# Mutating a nanobody against an MPN domain-containing protein

The target is an MPN domain-containing protein from Monodopsidaceae.

Target sequence: MVELQALPTLKILLHTAKYPHAEVCGLLLGPVNDVPIIDDAVPLFHHITVGPLMETAFLMVEQYANSEGKRLAGFYHAAAQANGPETHPFMVTLVGKELASHRPDAILLRVKNEALSSRAAVPFEVLPLPGVEGAPKVEPVTVSPRGIQAFDQVSGNGKFAACRSLVDMDEHFDDARRDFRNRHIGDYL

Starting nanobody, numbered sequentially along the chain: QVKLEESGGGLVQAGGSLRLSCAASGSTFSDLNMGWFRQAPGKEREFVADILRKDNRTYYADSVKGRFTIYRDNYKNTVYLQMNSLKPEDTAVYYCNAVDYYTGLEYWGQGTQVTVSS

A model of the two together, with the target as the first chain:
């Protein structure tokens, strides 16, 4: 069973909250050992991106993961919430295909927008990567209650400073001074 | 490797008080955001309280606000949960939780049982 720890939980939820009218995605990191743990996330895109920028983003995240003693473990995706423009479905295909070429054992973590609004206990589900043959299995995920609580605290105060301060790779490419590593998000955990 | 060891649980009558302790070892204590969660039989683990390393800011679940107080002692590398005005619905296993600010890694203790009799 995949375990999603507090830090990636918070980063993913902040990313979806920052761009509620856009499709978002990012990469999941875990320990280099073969354990089903996700212990960090790197927000990537809220726009459809071109292949060279996507490849650059993967290389930068891979370098970051290696420097932390971690590996690419998967990618996450959230569809645009209500009233947002439909994002091209290719974001899932493009990012998932690129990830599979590096890590064929990686997972897709889908954010369940319907669970976000209802405050369901598990707003995520694990899906097979796009293009993987075989029976599709939706696998359970254990989500850190601390990550959920931290998101509720920052969103419940009516302030979205944490959301605005989250940086994805799209923003980093626009301004390299904005740090996609988001180390400051630990201040809210 | 961080290790968390809870203590101070036990049996207490409604209206009574207990103080839980969680000693942390294997890391720099000042790097840890500390918290308490609890799990009653047949229920999901739920948030109780936390205290952040940066400024000792505290947060509480609505169900315990005004009755419970979280605080830390950096000299003893220990976080405490003072539980006053205990109710039977506070009966649960209480778990210490820590998140290392620099690594992002999350740790859990083994839990300590609190039983509040009516």
């Amino acid at each position: 069973m995949v375990e999603l720890q507090a830090l990636p939980t918070l980063k993913i939820l902040l990313h979806t909250a920052k761009y509620p009218h856009a499709e978002v995605c990012g990469l999941l990191l875990g320990p280099v050992n073969d354990v089903p743990i996700i212990d960090d996330a790197v927000p990537l895109f809220h726009h459809i991106t071109v292949g060279p920028l996507m490849e650059t983003a993967f290389l930068m995240v891979e370098q970051y993961a290696n420097s932390e003693g971690k590996r690419l473990a998967g990618f996450y995706h959230a569809a645009a919430q209500a009233n947002g423009p439909e994002t091209h479905p290719f974001m899932v295909t493009l990012v998932g295909k690129e990830l599979a070429s590096h890590r064929p054992d990686a997972i897709l973590l889908r954010v369940k927008n319907e669970a976000l609004s209802s405050r369901a206990a598990v707003p995520f589900e694990v899906l097979p990567l796009p293009g993987v043959e075989g029976a599709p299995k939706v696998e359970p995920v254990t989500v850190s209650p601390r990550g959920i609580q931290a998101f509720d605290q920052v969103s419940g105060n009516g302030k979205f400073a944490a959301c605005r301060s989250l940086v994805d790779m799209d923003e980093h490419f626009d301004d390299a001074r904005r740090d996609f590593r988001n180390r400051h998000i630990g201040d809210y955990l | 490797q961080v290790k968390l060891e809870e203590s101070g649980g036990g049996l207490v009558q409604a209206g009574g008080s207990l103080r839980l302790s969680c000693a942390a070892s294997g890391s720099t204590f000042s790097d840890l955001n500390m918290g308490w969660f609890r799990q009653a039989p047949g229920k999901e683990r739920e948030f109780v309280a936390d205290i952040l390393r940066k400024d000792n800011r505290t947060y509480y679940a609505d169900s315990v606000k005004g009755r419970f107080t979280i605080y830390r002692d950096n000299y003893k590398n220990t976080v405490y949960l003072q539980m006053n005005s205990l109710k039977p619905e506070d009966t649960a296993v209480y778990y210490c939780n820590a998140v290392d600010y620099y690594t992002g890694l999350e740790y859990w203790g083994q839990g300590t049982q609190v039983t509040v009799s009516s």

Every statement about binding rests on computed predictions, and neither the structures nor the outcomes are measured.

## N33V

What happens when Asn33, in the nanobody's CDR1, becomes valine?

Prediction: The mutation is predicted to be deleterious. Asn33 rests against Leu189, the last residue of the target sequence, and hydrogen bonds to its backbone. The valine mutant has no reliable binding mode. Valine's side chain cannot form hydrogen bonds, which suggests that this spot needs a polar group. The starting sequence remains the working design.

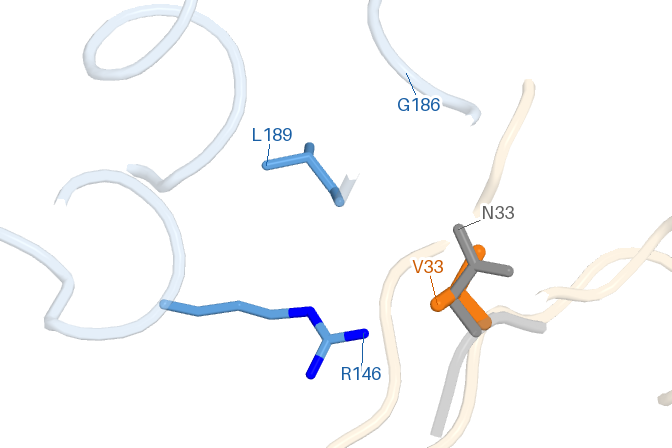
N33V near target Arg146, Gly186 and Leu189, with the old side chain gray, the new one orange and target residues blue. Each close-up shows one of several predicted models, with close polar atoms joined by dashes; the text goes by what most predictions agree on, which may be fewer bonds.

## N33S and Y101H

How does the nanobody fare with serine at position 33 and histidine replacing Tyr101 in CDR3?

Prediction: This mutant is expected to be a stronger binder. Ser33 keeps the hydrogen bond to the backbone of target Leu189, while the nanobody's Leu52 takes over the packing against that residue. Tyr101 lay against target Gly186 and Asp187 and hydrogen bonded to the latter; His101 only rests on Asp187. The nanobody's Lys54 now meets Asp187 too, and its Asn97 stops packing against target Arg146.

Two smaller side chains may let CDR2 settle closer to the end of the target chain, but neither mutation can be credited alone. Both enter the working design.

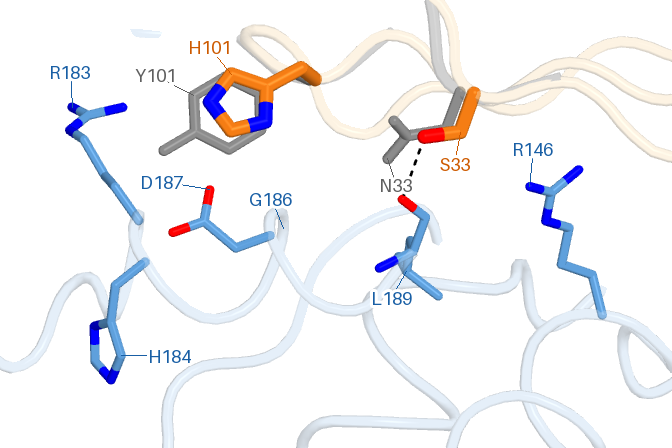
N33S and Y101H with target Arg146, Gly186, Asp187 and Leu189.

## E106L

What follows from replacing Glu106 in CDR3 with leucine?

Prediction: The modelled interaction gets much weaker. Glu106 hydrogen bonds to target Ser144 and to the backbone of target Ala6, bridging two segments far apart in sequence. Leucine's hydrocarbon side chain offers nothing to such polar partners, a likely reason why the mutant cannot be placed with confidence. Glu106 stays.

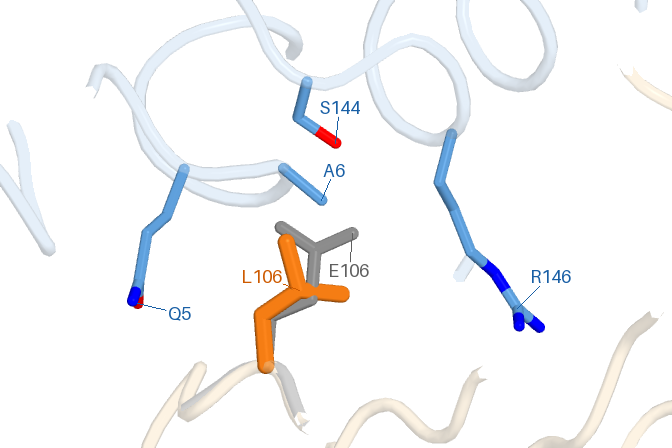
E106L overlaid on the earlier design's pose, with target Gln5, Ala6, Ser144 and Arg146.

## S33L

What is the effect of leucine in place of Ser33 in CDR1?

Prediction: S33L is expected to reduce affinity sharply. Serine's hydrogen bond to the backbone of target Leu189 is unavailable to leucine, and no dependable complex emerges. Pairing one leucine with another may sound attractive, but the results with valine and leucine both suggest that position 33 needs polarity. Leucine's bulk may add crowding. The working design keeps serine.

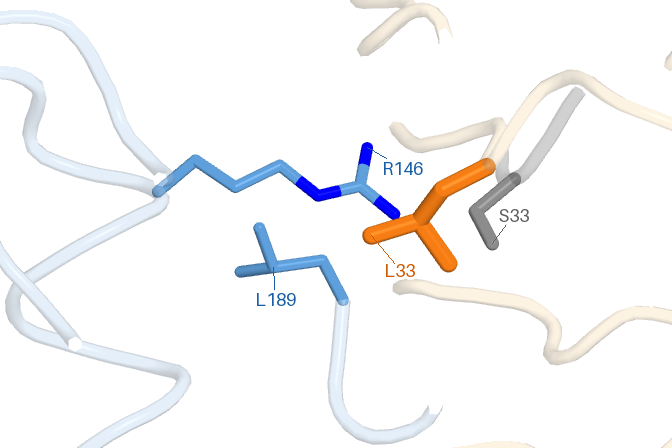
S33L overlaid on the earlier design's pose, beside target Arg146 and Leu189.

## K54R

How does exchanging Lys54 in CDR2 for arginine affect binding?

Prediction: The exchange is predicted to be strongly deleterious. Lys54 lies against target Asp187 and forms a salt bridge with it, whereas the arginine mutant's position on the target is uncertain. Both residues are positive, so charge cannot explain the result. Arginine's broad, flat tip may fit less well than lysine's compact one, though the contacts do not establish this. Lys54 is retained.

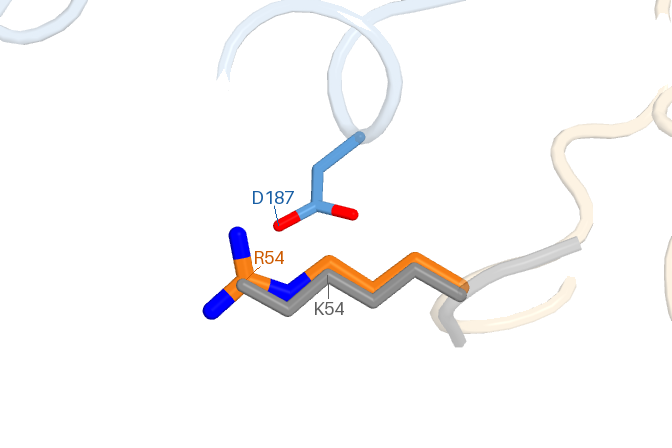
K54R beside target Asp187.

## S33N and G104P

What happens if position 33 returns to asparagine while Gly104 in CDR3 becomes proline?

Prediction: The pair is predicted to be neutral. Asn33 only grazes target Arg146 and Leu189, without the hydrogen bond that serine makes. The nanobody's Leu52 loses its hold on Leu189, and Lys54 loses both its packing and its salt bridge with Asp187.

Meanwhile, Pro104 sits against target Leu7, which glycine hardly reached, and the nanobody's Arg45 meets target Pro145. Glu106 gains a backbone hydrogen bond to target Gln5 but also approaches the like charge of target Glu3. Gains and losses plausibly cancel, and the working design is unchanged.

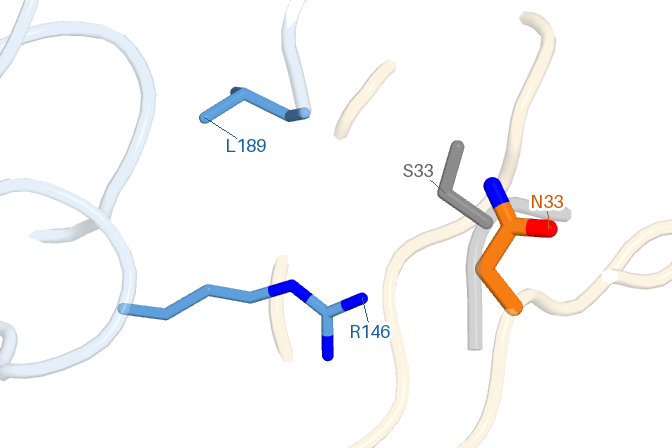
S33N, one of the two mutations, with target Arg146 and Leu189.

## G35Q and E106N

What comes of glutamine at Gly35 in CDR1 together with asparagine at Glu106?

Prediction: This mutant is expected to be a far weaker binder, and it has no trustworthy docked arrangement. Gly35 just brushes target Arg146, so glutamine could crowd that area. Asparagine is polar, but it is shorter than glutamate and uncharged, and may fail to bridge target Ala6 and Ser144. Either mutation could be responsible, and neither is kept.

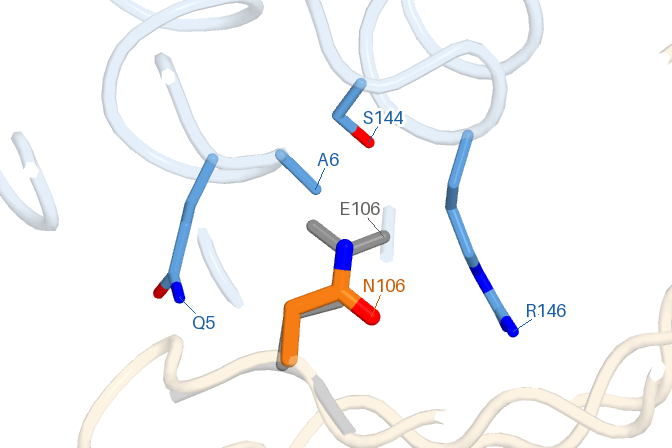
E106N overlaid on the earlier design's pose, with target Gln5, Ala6, Ser144 and Arg146.

## L105H

How does histidine compare with Leu105 in CDR3?

Prediction: L105H is expected to enhance affinity greatly. Leucine merely presses against Asp39, on a strand of the target, while histidine hydrogen bonds to it. A flat ring bearing polar atoms is probably a better neighbor for a carboxylate than a purely aliphatic side chain, though the hydrogen bond need not be the whole reason. His105 joins the working design.

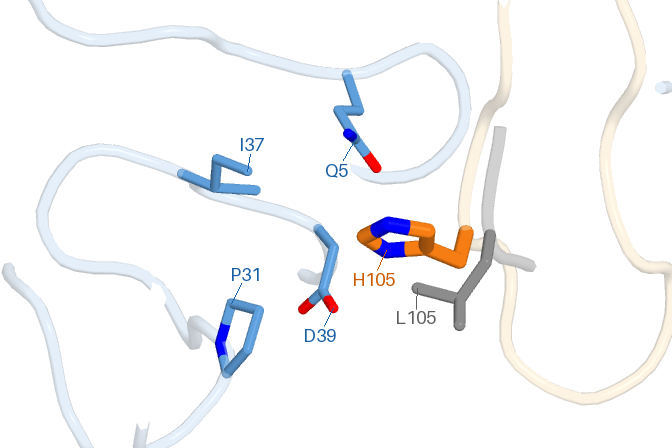
L105H among target Gln5, Pro31, Ile37 and Asp39.

## H105Y

What does tyrosine do at that same position?

Prediction: The modelled interaction stays about as strong. Tyr105 lies against target Asp39 without histidine's hydrogen bond. That particular bond therefore seems replaceable, and what the two residues share, an aromatic ring with a polar group, may be what sets them apart from leucine. With no clear gain, His105 stays.

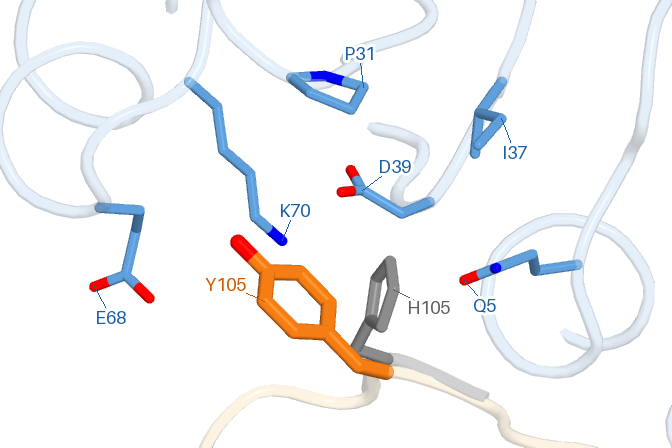
H105Y with target Gln5, Pro31, Ile37, Asp39, Glu68 and Lys70.

## G104S and E106K

How does CDR3 respond to serine at Gly104 combined with lysine at Glu106?

Prediction: The combination is predicted to be highly deleterious, leaving no well-defined complex. In the working design, Gly104 only skims target Gln5, Leu7 and Asp39. Glu106 does much more, packing against Gln5 and Ala6 and hydrogen bonding to both as well as to Ser144.

Lysine reverses the charge and turns a hydrogen bond acceptor into a donor. That is the likelier cause, although serine could also disturb the loop and the two effects are not separated. Both mutations are dropped.

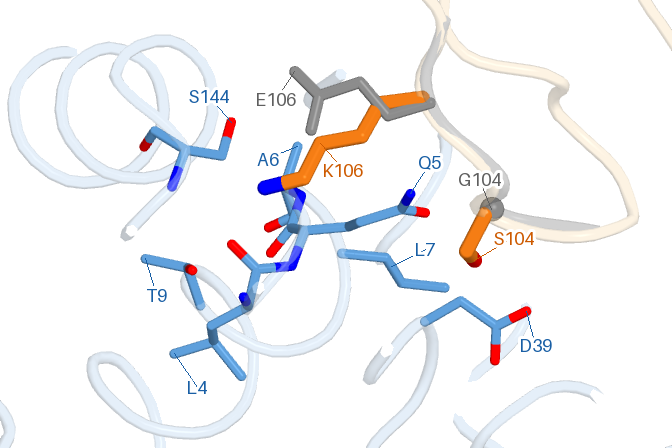
G104S and E106K overlaid on the earlier design's pose, with target Gln5, Ala6, Leu7, Asp39 and Ser144.

## A98E and E106L

What results from glutamate at Ala98 in CDR3 alongside leucine at Glu106?

Prediction: A much weaker binder is expected. Ala98 has only a slight contact with target Arg146, and while a glutamate might in principle pair with that arginine, no convincing binding mode appears. Leucine again removes the side chain that bonds to target Ala6 and Ser144. Since E106L alone was already very costly, this mutant says little about A98E beyond its failure to compensate. The working design stands.

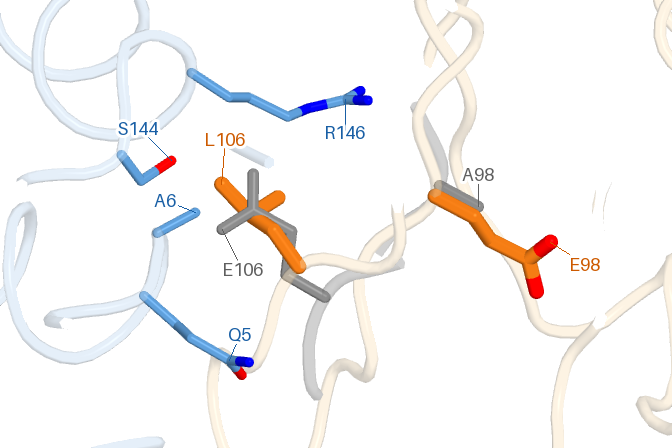
A98E and E106L overlaid on the earlier design's pose, with target Gln5, Ala6, Ser144 and Arg146.

## Y59H

What changes when Tyr59 in CDR2 becomes histidine?

Prediction: Y59H is predicted to be neutral. Both rings rest against Gln153, on a target helix, so this contact apparently does not depend on tyrosine's size or hydroxyl group. The mutation is not adopted.

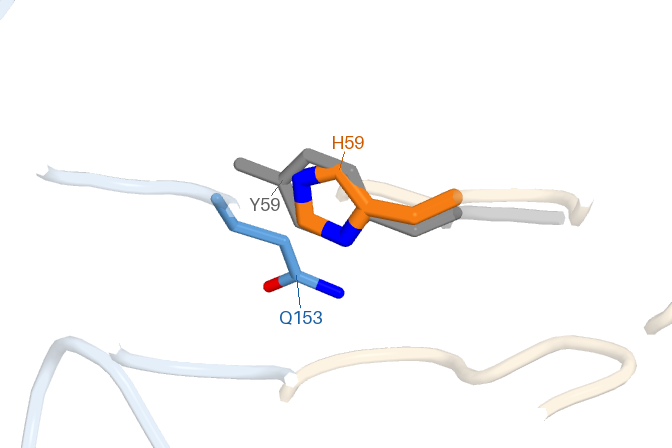
Y59H beside target Gln153.

## Y59T

How does threonine fare in place of Tyr59?

Prediction: The modelled interaction gets stronger. Threonine packs against target Gln153, just as tyrosine and histidine do, so the contacts do not explain the gain. A compact polar side chain may sit more easily beside this helix than either ring. Thr59 is carried into the working design.

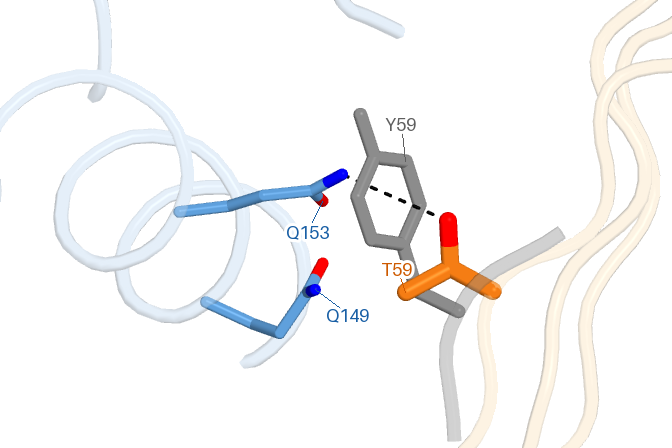
Y59T with target Gln149 and Gln153.

## R57M

What is the consequence of replacing Arg57 in CDR2 with methionine?

Prediction: R57M is expected to reduce affinity. Neither side chain makes a lasting contact with the target, yet a hydrogen bond between the backbone of the nanobody's Ser33 and target Arg146 disappears. The effect is presumably indirect, perhaps through loop shape or the loss of positive charge. Arg57 remains.

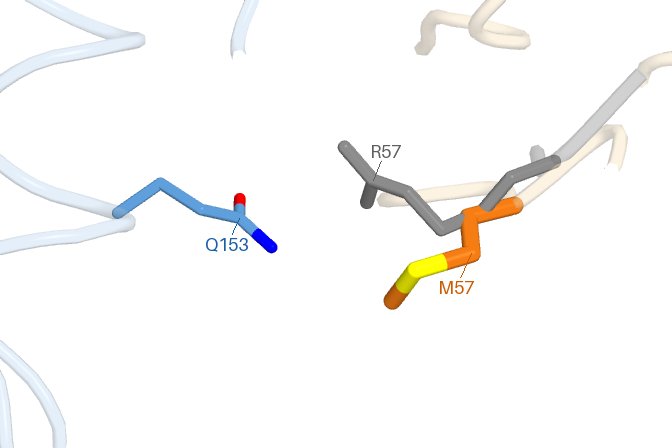
R57M with target Gln153.

## V99Y

What happens when Val99 in CDR3 becomes tyrosine?

Prediction: The mutation is predicted to be neutral. Tyr99 keeps valine's contact with target Arg146 and also reaches Leu189. The nanobody's Asn97 packs against Arg146 again, and His101 gains a hydrogen bond to the backbone of Leu189. However, Ser33 loses its backbone bond to Arg146, and Leu52 no longer rests on Leu189. The larger ring seems to redistribute contacts without a net benefit, so Val99 stays.

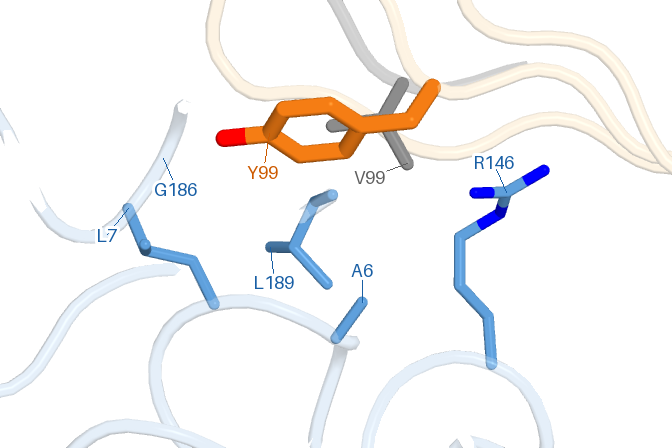
V99Y with target Ala6, Leu7, Arg146, Gly186 and Leu189.

## The design with N33S, Y59T, Y101H and L105H

The best design overall carries these four mutations. It is expected to be a much stronger binder than the starting nanobody, and its interface is modelled with confidence.

Final sequence: QVKLEESGGGLVQAGGSLRLSCAASGSTFSDLSMGWFRQAPGKEREFVADILRKDNRTTYADSVKGRFTIYRDNYKNTVYLQMNSLKPEDTAVYYCNAVDHYTGHEYWGQGTQVTVSS

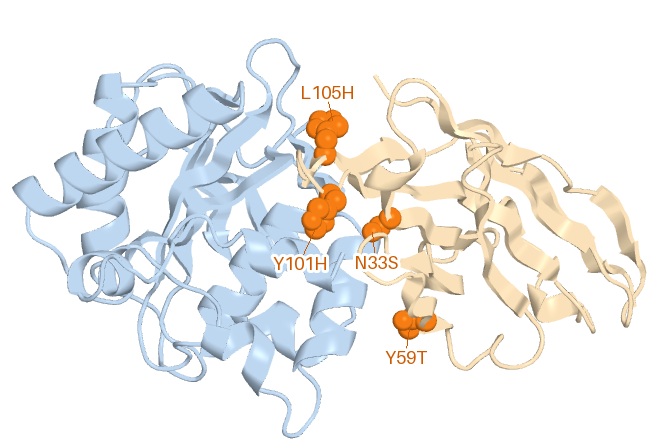
The whole final complex, with the target pale blue, the nanobody pale orange and side chains that differ from the start as orange spheres.

## What this target wants from a binder

The predictions favor a binder that surrounds the target's Pro145 and Arg146. Here the nanobody's Asp50 forms a salt bridge with Arg146, Asn97 and the backbone of Ser33 hydrogen bond to it, and Phe37 and Val99 pack against it. Phe37 and Trp108 cover Pro145, while Phe47 meets Gln149. Of these packing residues only Val99 is varied, and it tolerates tyrosine.

In CDR3, the predictions favor glutamate at 106, bridging target Ala6 and Ser144, and a polar aromatic residue, histidine or tyrosine, at 105 facing Asp39. Toward the end of the target chain, they favor a small polar residue at 33 for the backbone of Leu189, with Leu52 supplying the nonpolar contact, and lysine at 54 for Asp187. His101 also meets Asp187, though its benefit is seen only together with Ser33. Beside Gln153, threonine at 59 is preferred to either ring tried.

The predictions argue against hydrophobic side chains at 33, any of the tested replacements of Glu106, arginine at 54 and methionine at 57. They also caution that keeping a charge or adding a contact does not by itself make a better design.